# Point mutations in a minibinder against Mini-circle protein

The target is Mini-circle protein.

Target sequence: MTEFPPAPDRVDPPYRDGERAAVEAWLEFHRATLLAKCSGLTPEQLGERSVPPSSLSLRGLLRHMTEVERSWFRRVVAGEQAPPLYYGPDDEDGDFDGVGRDTDHPDTATAVARELAAFTAECEVSRRLAGAHGSLDDVGAGLRHGQQVSLRWVFLHMIEEYARHNGHADLLRERIDGATGD

Starting binder sequence: SSFYIRYFKSEEEARRVVELSKDPSKADEVIELVKEKAGVKSVVSAAYALIYQAFQLAAYGINADAVINFLENLAKEGKVDPLAKENIRDVRAA

The two are predicted to dock like this:
């Protein structure tokens, strides 16, 4: 990977839709925003922790949001066993801290290509798993801290999670190459 | 620019990968073209780039079956890792 590919065009959420369409549109807007903040950067630039003392990087955010998608849609909504991809018992922050380690096999460009494919796949799986539910009041087959969680709560939390981390991505990107905007 | 262009610079180049993927005798040519366009160096990294490309084709309503079939053959030949196998199943389901 010479540079991160161009993101899909962001579709502005319509001002007047039903609740389901509105939360889906905002989630898609934020998924595309994260990819837009990565676009055009080299694998090495994507791994920069450009806002010290933070350990955040654009690669770390991409890995993290992949895990967040996987956690909420596969494990909570669908009740599936879906082991994490990047963190574990020996590296609980492995989504962020694993960036640039010797486990970037076989090289950084391959690692980023894998991370982009995994993020794209998790988003598509999330769309299908949510699409199996006709009501935002439906509860997931899985539990979070022993409690049932509605699909509405999951969508709202996903939007909040992306909005916060896309704010981080804005600052990370600006420090890397001066690009601004939201 | 072309809305096919993610790793490829034009719609024509993206469609060329689809056409080459239809011919099993062109497998090495597909891999080398994807390596060049995605700027990657291995069969595994080319497979990940092509998985992403297949998702983009599907998202635009373009028949990605040839590319997905190509990826599934790489998996059968043991040329990809477990995460790529999972992602290939996910793109087939899309």
């Amino acid at each position: 990977m010479t540079e991160f590919p161009p993101a899909p065009d962001r579709v502005d959420p319509p001002y007047r839709d039903g609740e389901r369409a509105a939360v889906e549109a905002w989630l898609e807007f934020h998924r595309a925003t994260l990819l837009a903040k990565c676009s055009g950067l080299t694998p090495e630039q994507l791994g920069e922790r450009s806002v010290p003392p933070s350990s955040l990087s654009l690669r770390g955010l991409l890995r993290h949001m992949t895990e967040v998608e996987r956690s909420w849609f596969r494990r909570v909504v669908a009740g599936e066993q879906a082991p994490p991809l990047y963190y574990g018992p020996d590296d609980e922050d492995g989504d962020f801290d694993g960036v640039g380690r010797d486990t970037d096999h076989p090289d950084t460009a391959t690692a980023v290509a894998r991370e982009l494919a995994a993020f794209t796949a998790e988003c598509e799986v999330s769309r299908r798993l949510a699409g199996a539910h006709g009501s935002l009041d439906d509860v997931g087959a899985g539990l979070r801290h022993g409690q049932q969680v509605s699909l509405r709560w999951v969508f709202l939390h996903m939007i909040e999670e992306y909005a916060r981390h896309n704010g981080h991505a804005d600052l990370l990107r600006e420090r890397i190459d001066g690009a601004t905007g939201d | 620019s072309s809305f096919y262009i993610r790793y490829f610079k034009s719609e024509e180049e993206a469609r060329r990968v689809v056409e080459l993927s239809k011919d099993p005798s062109k497998a090495d040519e597909v891999i080398e073209l994807v390596k060049e366009k995605a700027g990657v160096k291995s069969v595994v990294s080319a497979a990940y780039a092509l998985i992403y490309q297949a998702f983009q084709l599907a998202a635009y309503g373009i028949n990605a079956d040839a590319v997905i079939n190509f990826l599934e053959n790489l998996a059968k030949e043991g040329k990809v890792d477990p995460l790529a196998k999972e992602n290939i199943r996910d793109v087939r389901a899309a």

All structures and effects on binding described here are computational predictions, not measurements.

## 1. Phe55→Asp

In the starting binder, which serves as the first parent sequence, Phe55 in helix 3 rests against target Thr120, Ala121 and Glu124. Aspartate here is predicted to destabilize the complex severely. The mutant has no reliable binding pose, probably because it loses a broad nonpolar surface and brings a negative charge near target Glu124.

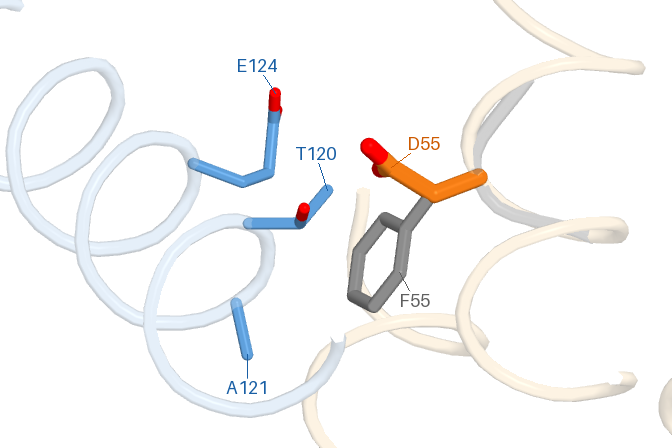
Phe55→Asp overlaid on the parent pose, with the old side chain gray, the new one orange, and target Thr120, Ala121 and Glu124 blue. Here and below, any dashes link polar atoms that lie close in one sampled model; the text goes by what most predictions agree on, which may be fewer bonds.

## 2. Tyr7→Glu

Binder loop residue Tyr7 lies against Met1 and Pro5 at the target's N terminus. Computed binding goes down with glutamate. The new residue finds no steady partner, and binder Ala38 loses its backbone hydrogen bond to target Met1. An aromatic ring likely suits the proline surface better than a carboxylate does.

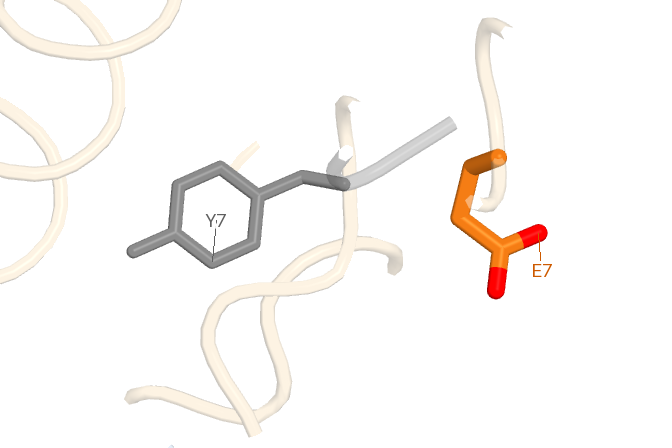
Tyr7→Glu, with the parent binder overlaid on the mutant pose and no target residue near enough to draw.

## 3. Ala38→Ser

Ala38, in binder helix 2, forms backbone-to-backbone hydrogen bonds with target Met1 and Thr2. Serine leaves computed binding essentially unchanged, and the parent sequence stands. The bonds persist, as expected for contacts that need no particular side chain, and binder Ser45 adds a hydrogen bond to target Thr110 without evident benefit.

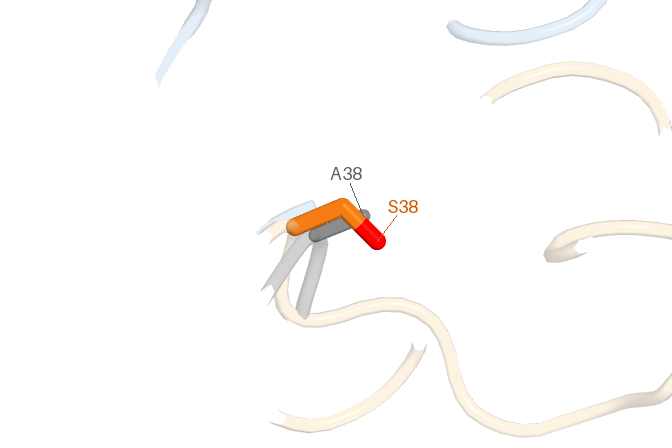
Ala38→Ser, with no target residue near enough to draw.

## 4. Phe55→Glu

This mutant places glutamate where the binder's Phe55 ring covers target Thr120, Ala121 and Glu124. Computed binding goes down sharply, and no dependable pose emerges. Glutamate's extra methylene offers no rescue relative to aspartate, suggesting that an acid is poorly matched to this patch at either length.

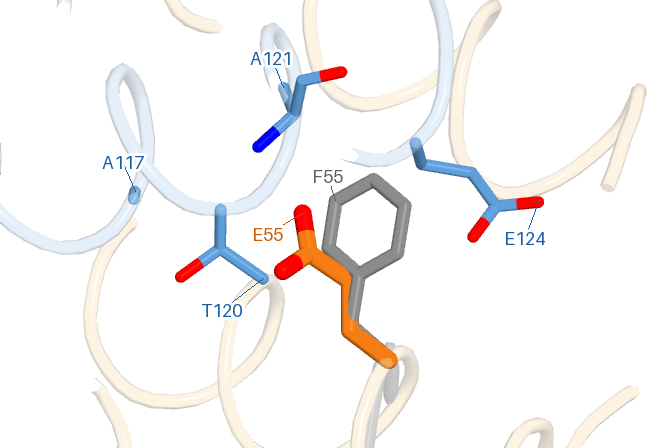
Phe55→Glu overlaid on the parent pose, beside target Ala117, Thr120, Ala121 and Glu124.

## 5. Tyr48→Asp

Tyr48, in binder helix 3, lies across target Ala113, Arg114 and Ala117. The mutation is predicted to destabilize the complex greatly, and the binder can no longer be placed with confidence. Although aspartate could in principle pair with the arginine, it is probably too short and polar to cover the alanines.

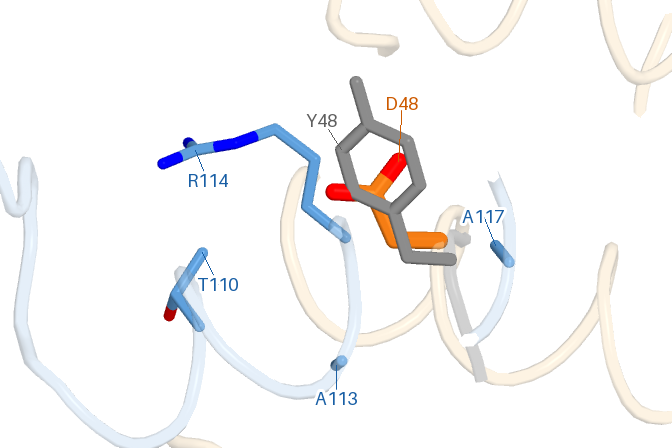
Tyr48→Asp overlaid on the parent pose, beside target Thr110, Ala113, Arg114 and Ala117.

## 6. Lys37→Arg

Lys37, in binder helix 2, has no steady contact with the target. Arginine is predicted to stabilize the complex, and this mutant becomes the parent sequence. Arg37 also lacks a steady partner. A hydrogen bond appears elsewhere, between binder Ser2 and target Asp9, but the contacts offer no direct explanation for the gain.

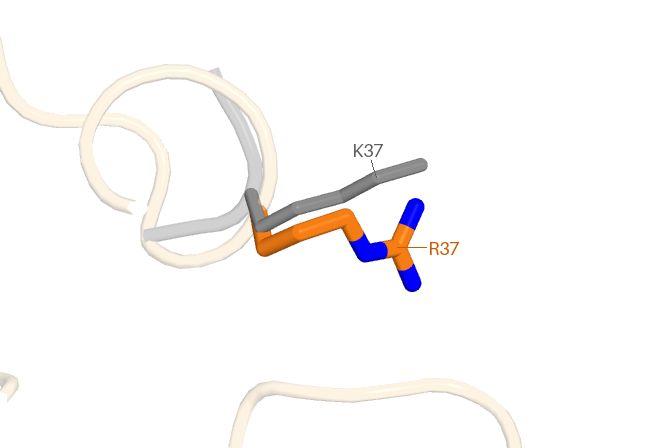
Lys37→Arg, with no target residue within drawing range.

## 7. Tyr48→Asp

Aspartate now replaces binder Tyr48 in the Arg37 background, removing the ring that meets target Ala113, Arg114 and Ala117. Computed binding again goes down steeply. With no reliable pose in either background, the dependence on this side chain appears to be one that Arg37 cannot offset.

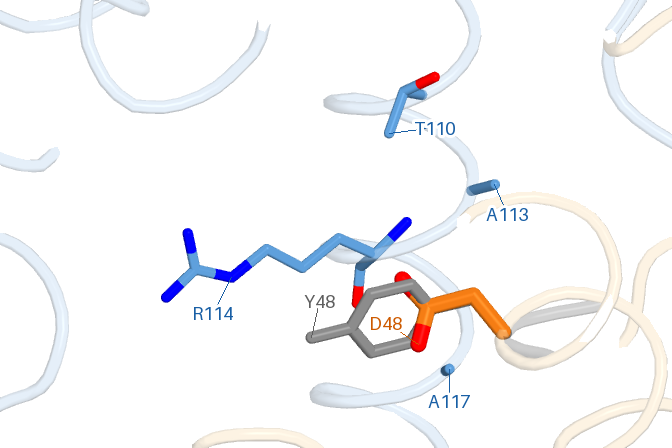
Tyr48→Asp superimposed on the parent pose, with target Thr110, Ala113, Arg114 and Ala117.

## 8. Asn87→Gln

Asn87, in binder helix 5, sits against target Ala121. Lengthening it to glutamine is predicted to destabilize the complex. Gln87 reaches target Ala117 as well as Ala121, and binder Arg6 gains contact with target Pro5, so lost contacts do not explain the result. The longer amide may fit less comfortably between the helices.

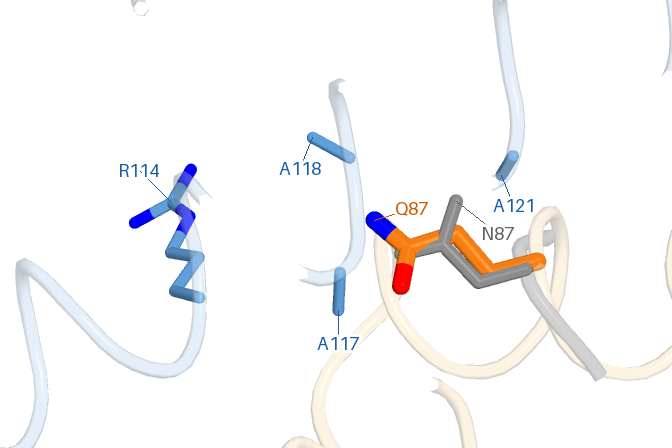
Asn87→Gln beside target Arg114, Ala117, Ala118 and Ala121.

## 9. Ser45→Gly

Ser45, in binder helix 3, contacts target Thr110. With glycine, computed binding goes up substantially, and the mutation joins Arg37 in the parent sequence. Gly45 only grazes target Thr110 and Ala113, but nearby contacts shift. Binder Val40 trades target Met1 for Ala109, binder Ser42 gains a hydrogen bond to Thr110, and binder Ala38 loses its backbone bond to Met1. Removing the side chain plausibly lets the adjacent loop settle against the target helix, outweighing glycine's usual cost to helix stability.

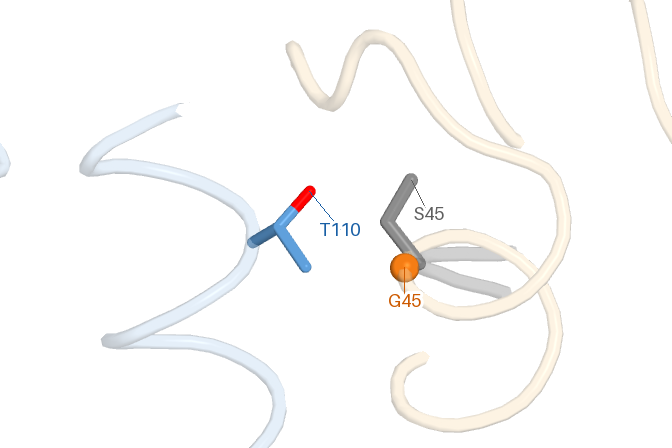
Ser45→Gly beside target Thr110.

## 10. Ser2→Asp

In the current parent sequence, loop residue Ser2 has no steady target partner. Aspartate makes little difference to computed binding and is not retained. It likewise forms no lasting contact, so its charge probably remains in solvent.

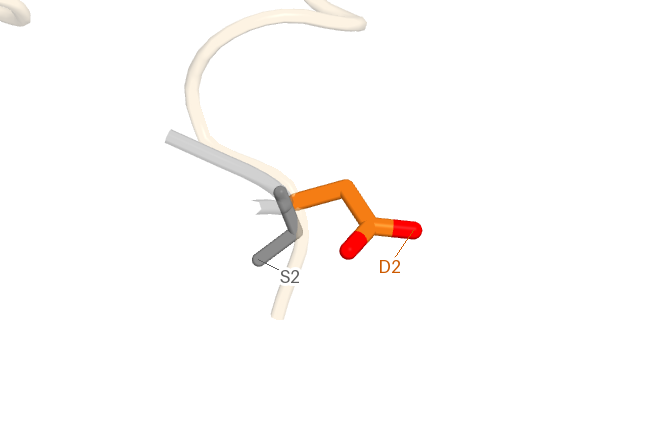
Ser2→Asp, with no target residue close enough to show.

## 11. Ile51→Met

Ile51, in binder helix 3, presses against target Ala117. Methionine is predicted to destabilize the complex strongly. No trustworthy pose remains from which to read contacts. Since both residues are hydrophobic, the site probably depends on the compact, branched shape of isoleucine, either to meet the alanine or to support neighboring binder side chains.

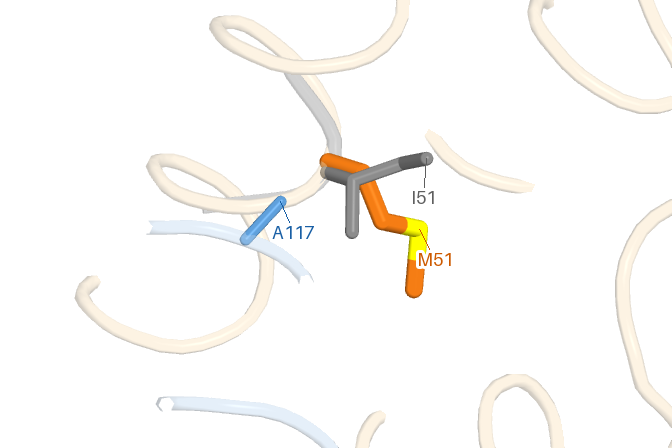
Ile51→Met overlaid on the parent pose, beside target Ala117.

## 12. Val44→Thr

Val44, in binder helix 3, only brushes target Thr110. Computed binding holds level with threonine, and valine stays. Thr44 has no steady target contact, while binder Asp90 picks up target Ala121. This peripheral position seems to tolerate a polar residue of similar shape.

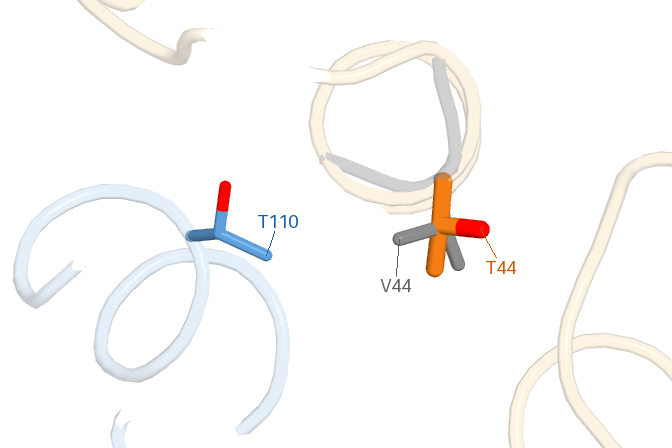
Val44→Thr beside target Thr110.

## 13. Arg6→His

Binder loop residue Arg6 leans on target Pro8. Histidine is predicted to leave the complex about as stable as before and is not carried forward. It forms a hydrogen bond to the backbone of target Pro6 in place of the Pro8 contact, apparently an even exchange.

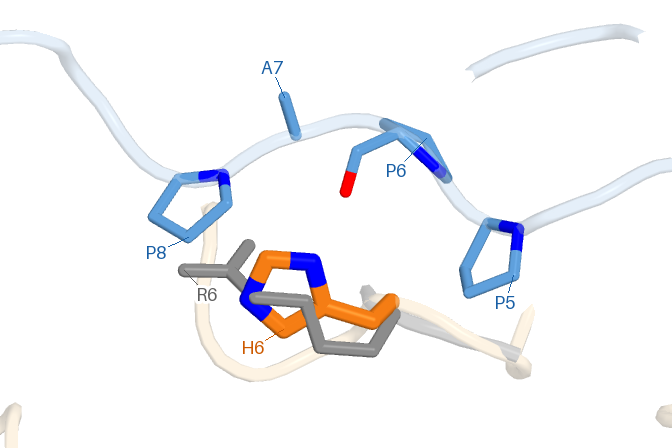
Arg6→His beside target Pro5, Pro6, Ala7 and Pro8.

## 14. Val40→His

Val40, in the loop preceding binder helix 3, contacts target Ala109 and Thr110. Computed binding goes down with histidine. His40 keeps Ala109, gives up Thr110, and both touches target Met1 and hydrogen-bonds to its backbone. Binder Arg6 and Ala38 gain hydrogen bonds to the backbones of target Ala7 and Met1, respectively, and binder Val44 meets Thr110. These additions do not account for the decline, though the bulkier ring may disturb the loop's fit against the target helix.

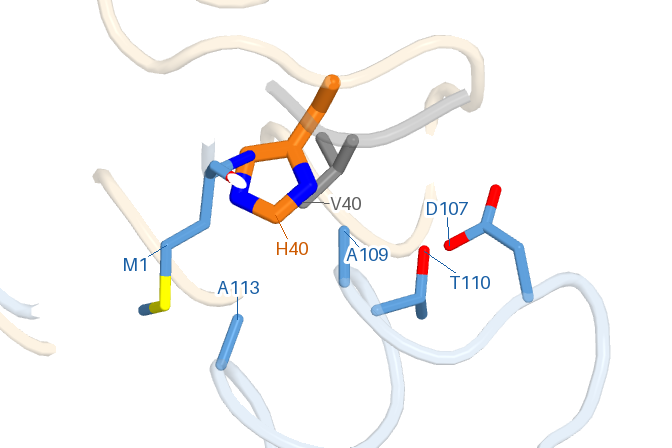
Val40→His beside target Met1, Asp107, Ala109, Thr110 and Ala113.

## 15. Arg6→Gly

This mutation removes the binder side chain that rests on target Pro8. It is predicted to stabilize the complex and enters the parent sequence alongside Arg37 and Gly45. Gly6 makes only glancing contact with target Pro5, but binder Tyr4 now lies against target Pro6, and binder Asp90 against target Ala121. Because histidine here is neutral, the benefit likely comes from glycine's small size or backbone freedom more than from the loss of charge.

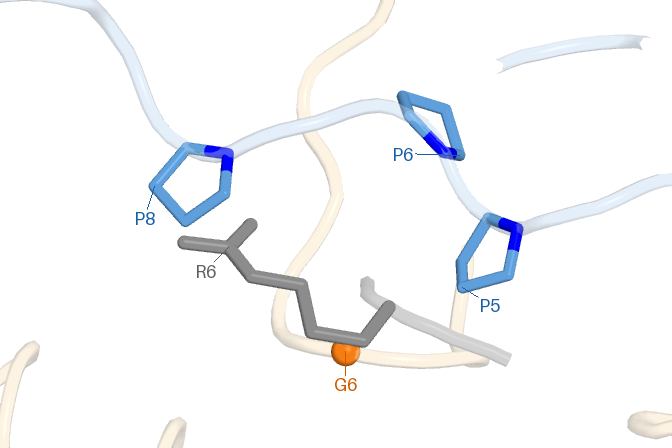
Arg6→Gly beside target Pro5, Pro6 and Pro8.

## 16. Asp81→Glu

Binder loop residue Asp81 scarcely reaches target Arg114. Glutamate produces no appreciable change in computed binding, and the parent sequence is kept. Glu81 forms a salt bridge with Arg114, but packing is lost between binder Lys41 and target Asp107, and between binder Asp90 and target Ala121. These changes may cancel, or the ion pair may contribute little in water.

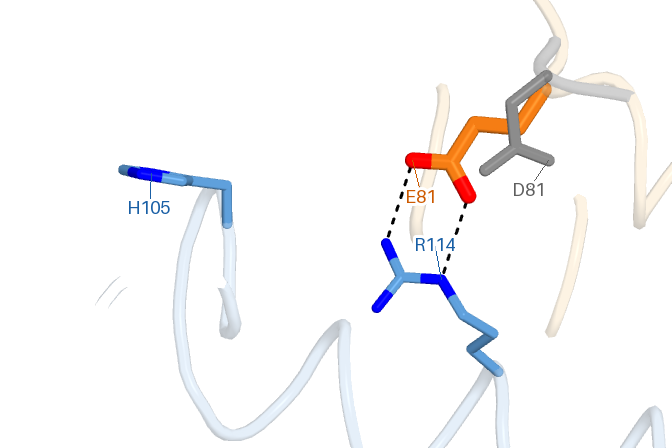
Asp81→Glu beside target His105 and Arg114.

## 17. Phe55→Leu

Leucine replaces the binder ring that spans target Thr120, Ala121 and Glu124. Computed binding stays about the same, and phenylalanine is retained. Leu55 touches the same residues, although binder Asp90 loses its contact with Ala121. Together with the acidic mutants, this suggests that position 55 needs nonpolar bulk but need not be aromatic.

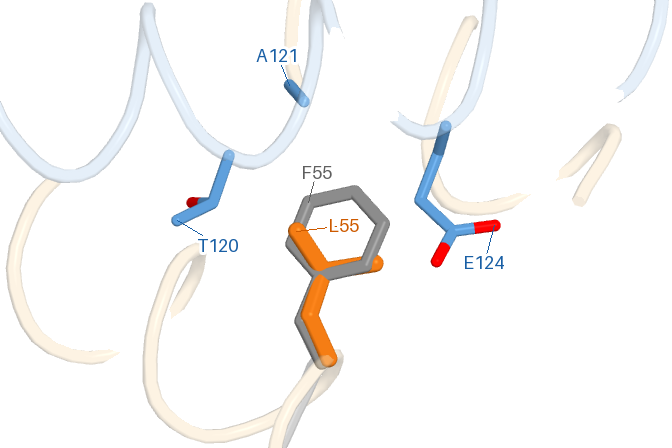
Phe55→Leu beside target Thr120, Ala121 and Glu124.

## 18. Tyr7→Met

Binder Tyr7 lies against target Pro5 in this parent sequence. The change to methionine is predicted to destabilize the complex. Met7 holds no steady contact. Elsewhere, binder Ala38 gains backbone hydrogen bonds to target Met1 and Thr2, and binder Asp81 pairs with target Arg114, while binder Lys41 and Asp90 lose their packing against target Asp107 and Ala121. As both glutamate and methionine give up Pro5, the tyrosine ring probably supplies a fit that hydrophobicity alone does not.

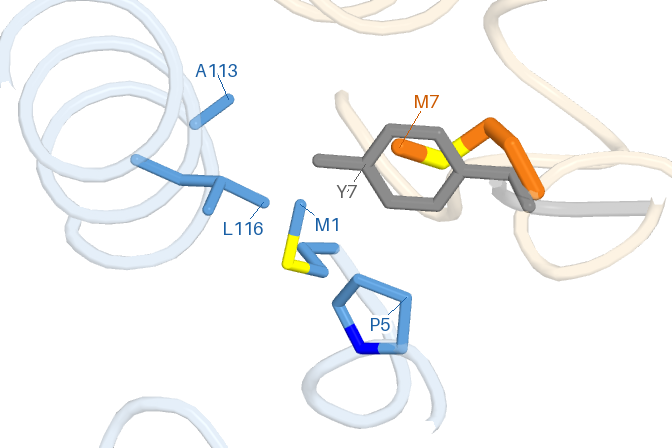
Tyr7→Met beside target Met1, Pro5, Ala113 and Leu116.

## Final design and target preferences

The best design overall is mutant 15, carrying Arg6→Gly + Lys37→Arg + Ser45→Gly. Its computed binding is far above that of the starting binder, and its interface is predicted with confidence.

Final binder sequence: SSFYIGYFKSEEEARRVVELSKDPSKADEVIELVKERAGVKSVVGAAYALIYQAFQLAAYGINADAVINFLENLAKEGKVDPLAKENIRDVRAA

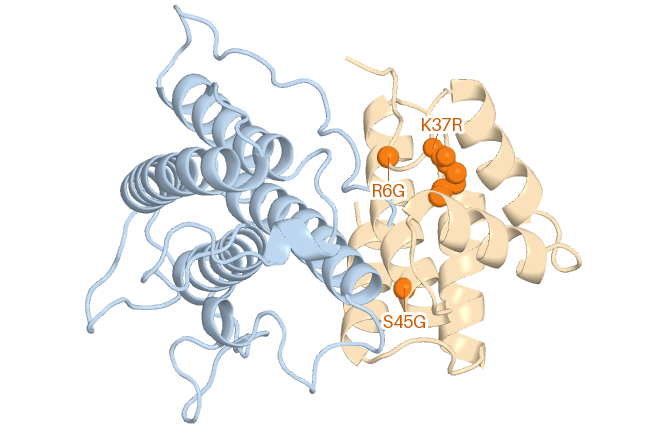
The final complex, with the target pale blue, the binder pale orange, and side chains that differ from the start as orange spheres.

The predictions favor a binder that covers the target's alanine-rich helix with well-fitted, largely nonpolar side chains. Binder Tyr48 spans target Ala113, Arg114 and Ala117, branched Ile51 meets Ala117, and phenylalanine or leucine at binder position 55 covers Thr120, Ala121 and Glu124. Binder Tyr52 contacts target Pro5, Leu116 and Thr120, while binder Glu86 pairs with target Arg70 and Arg74, and binder Asp90 with Arg74, although no mutant tests these positions.

Around this core, the predictions favor glycine at binder positions 6 and 45, apparently to let neighboring residues reach the target. They also favor binder Tyr7 against target Pro5, the compact binder residues Val40 and Asn87 and, for unclear reasons, Arg37. They disfavor acids at binder positions 7, 48 and 55, methionine at 7 and 51, histidine at 40 and glutamine at 87. Close shape matching appears to matter more to computed binding than extra hydrogen bonds or salt bridges at the rim.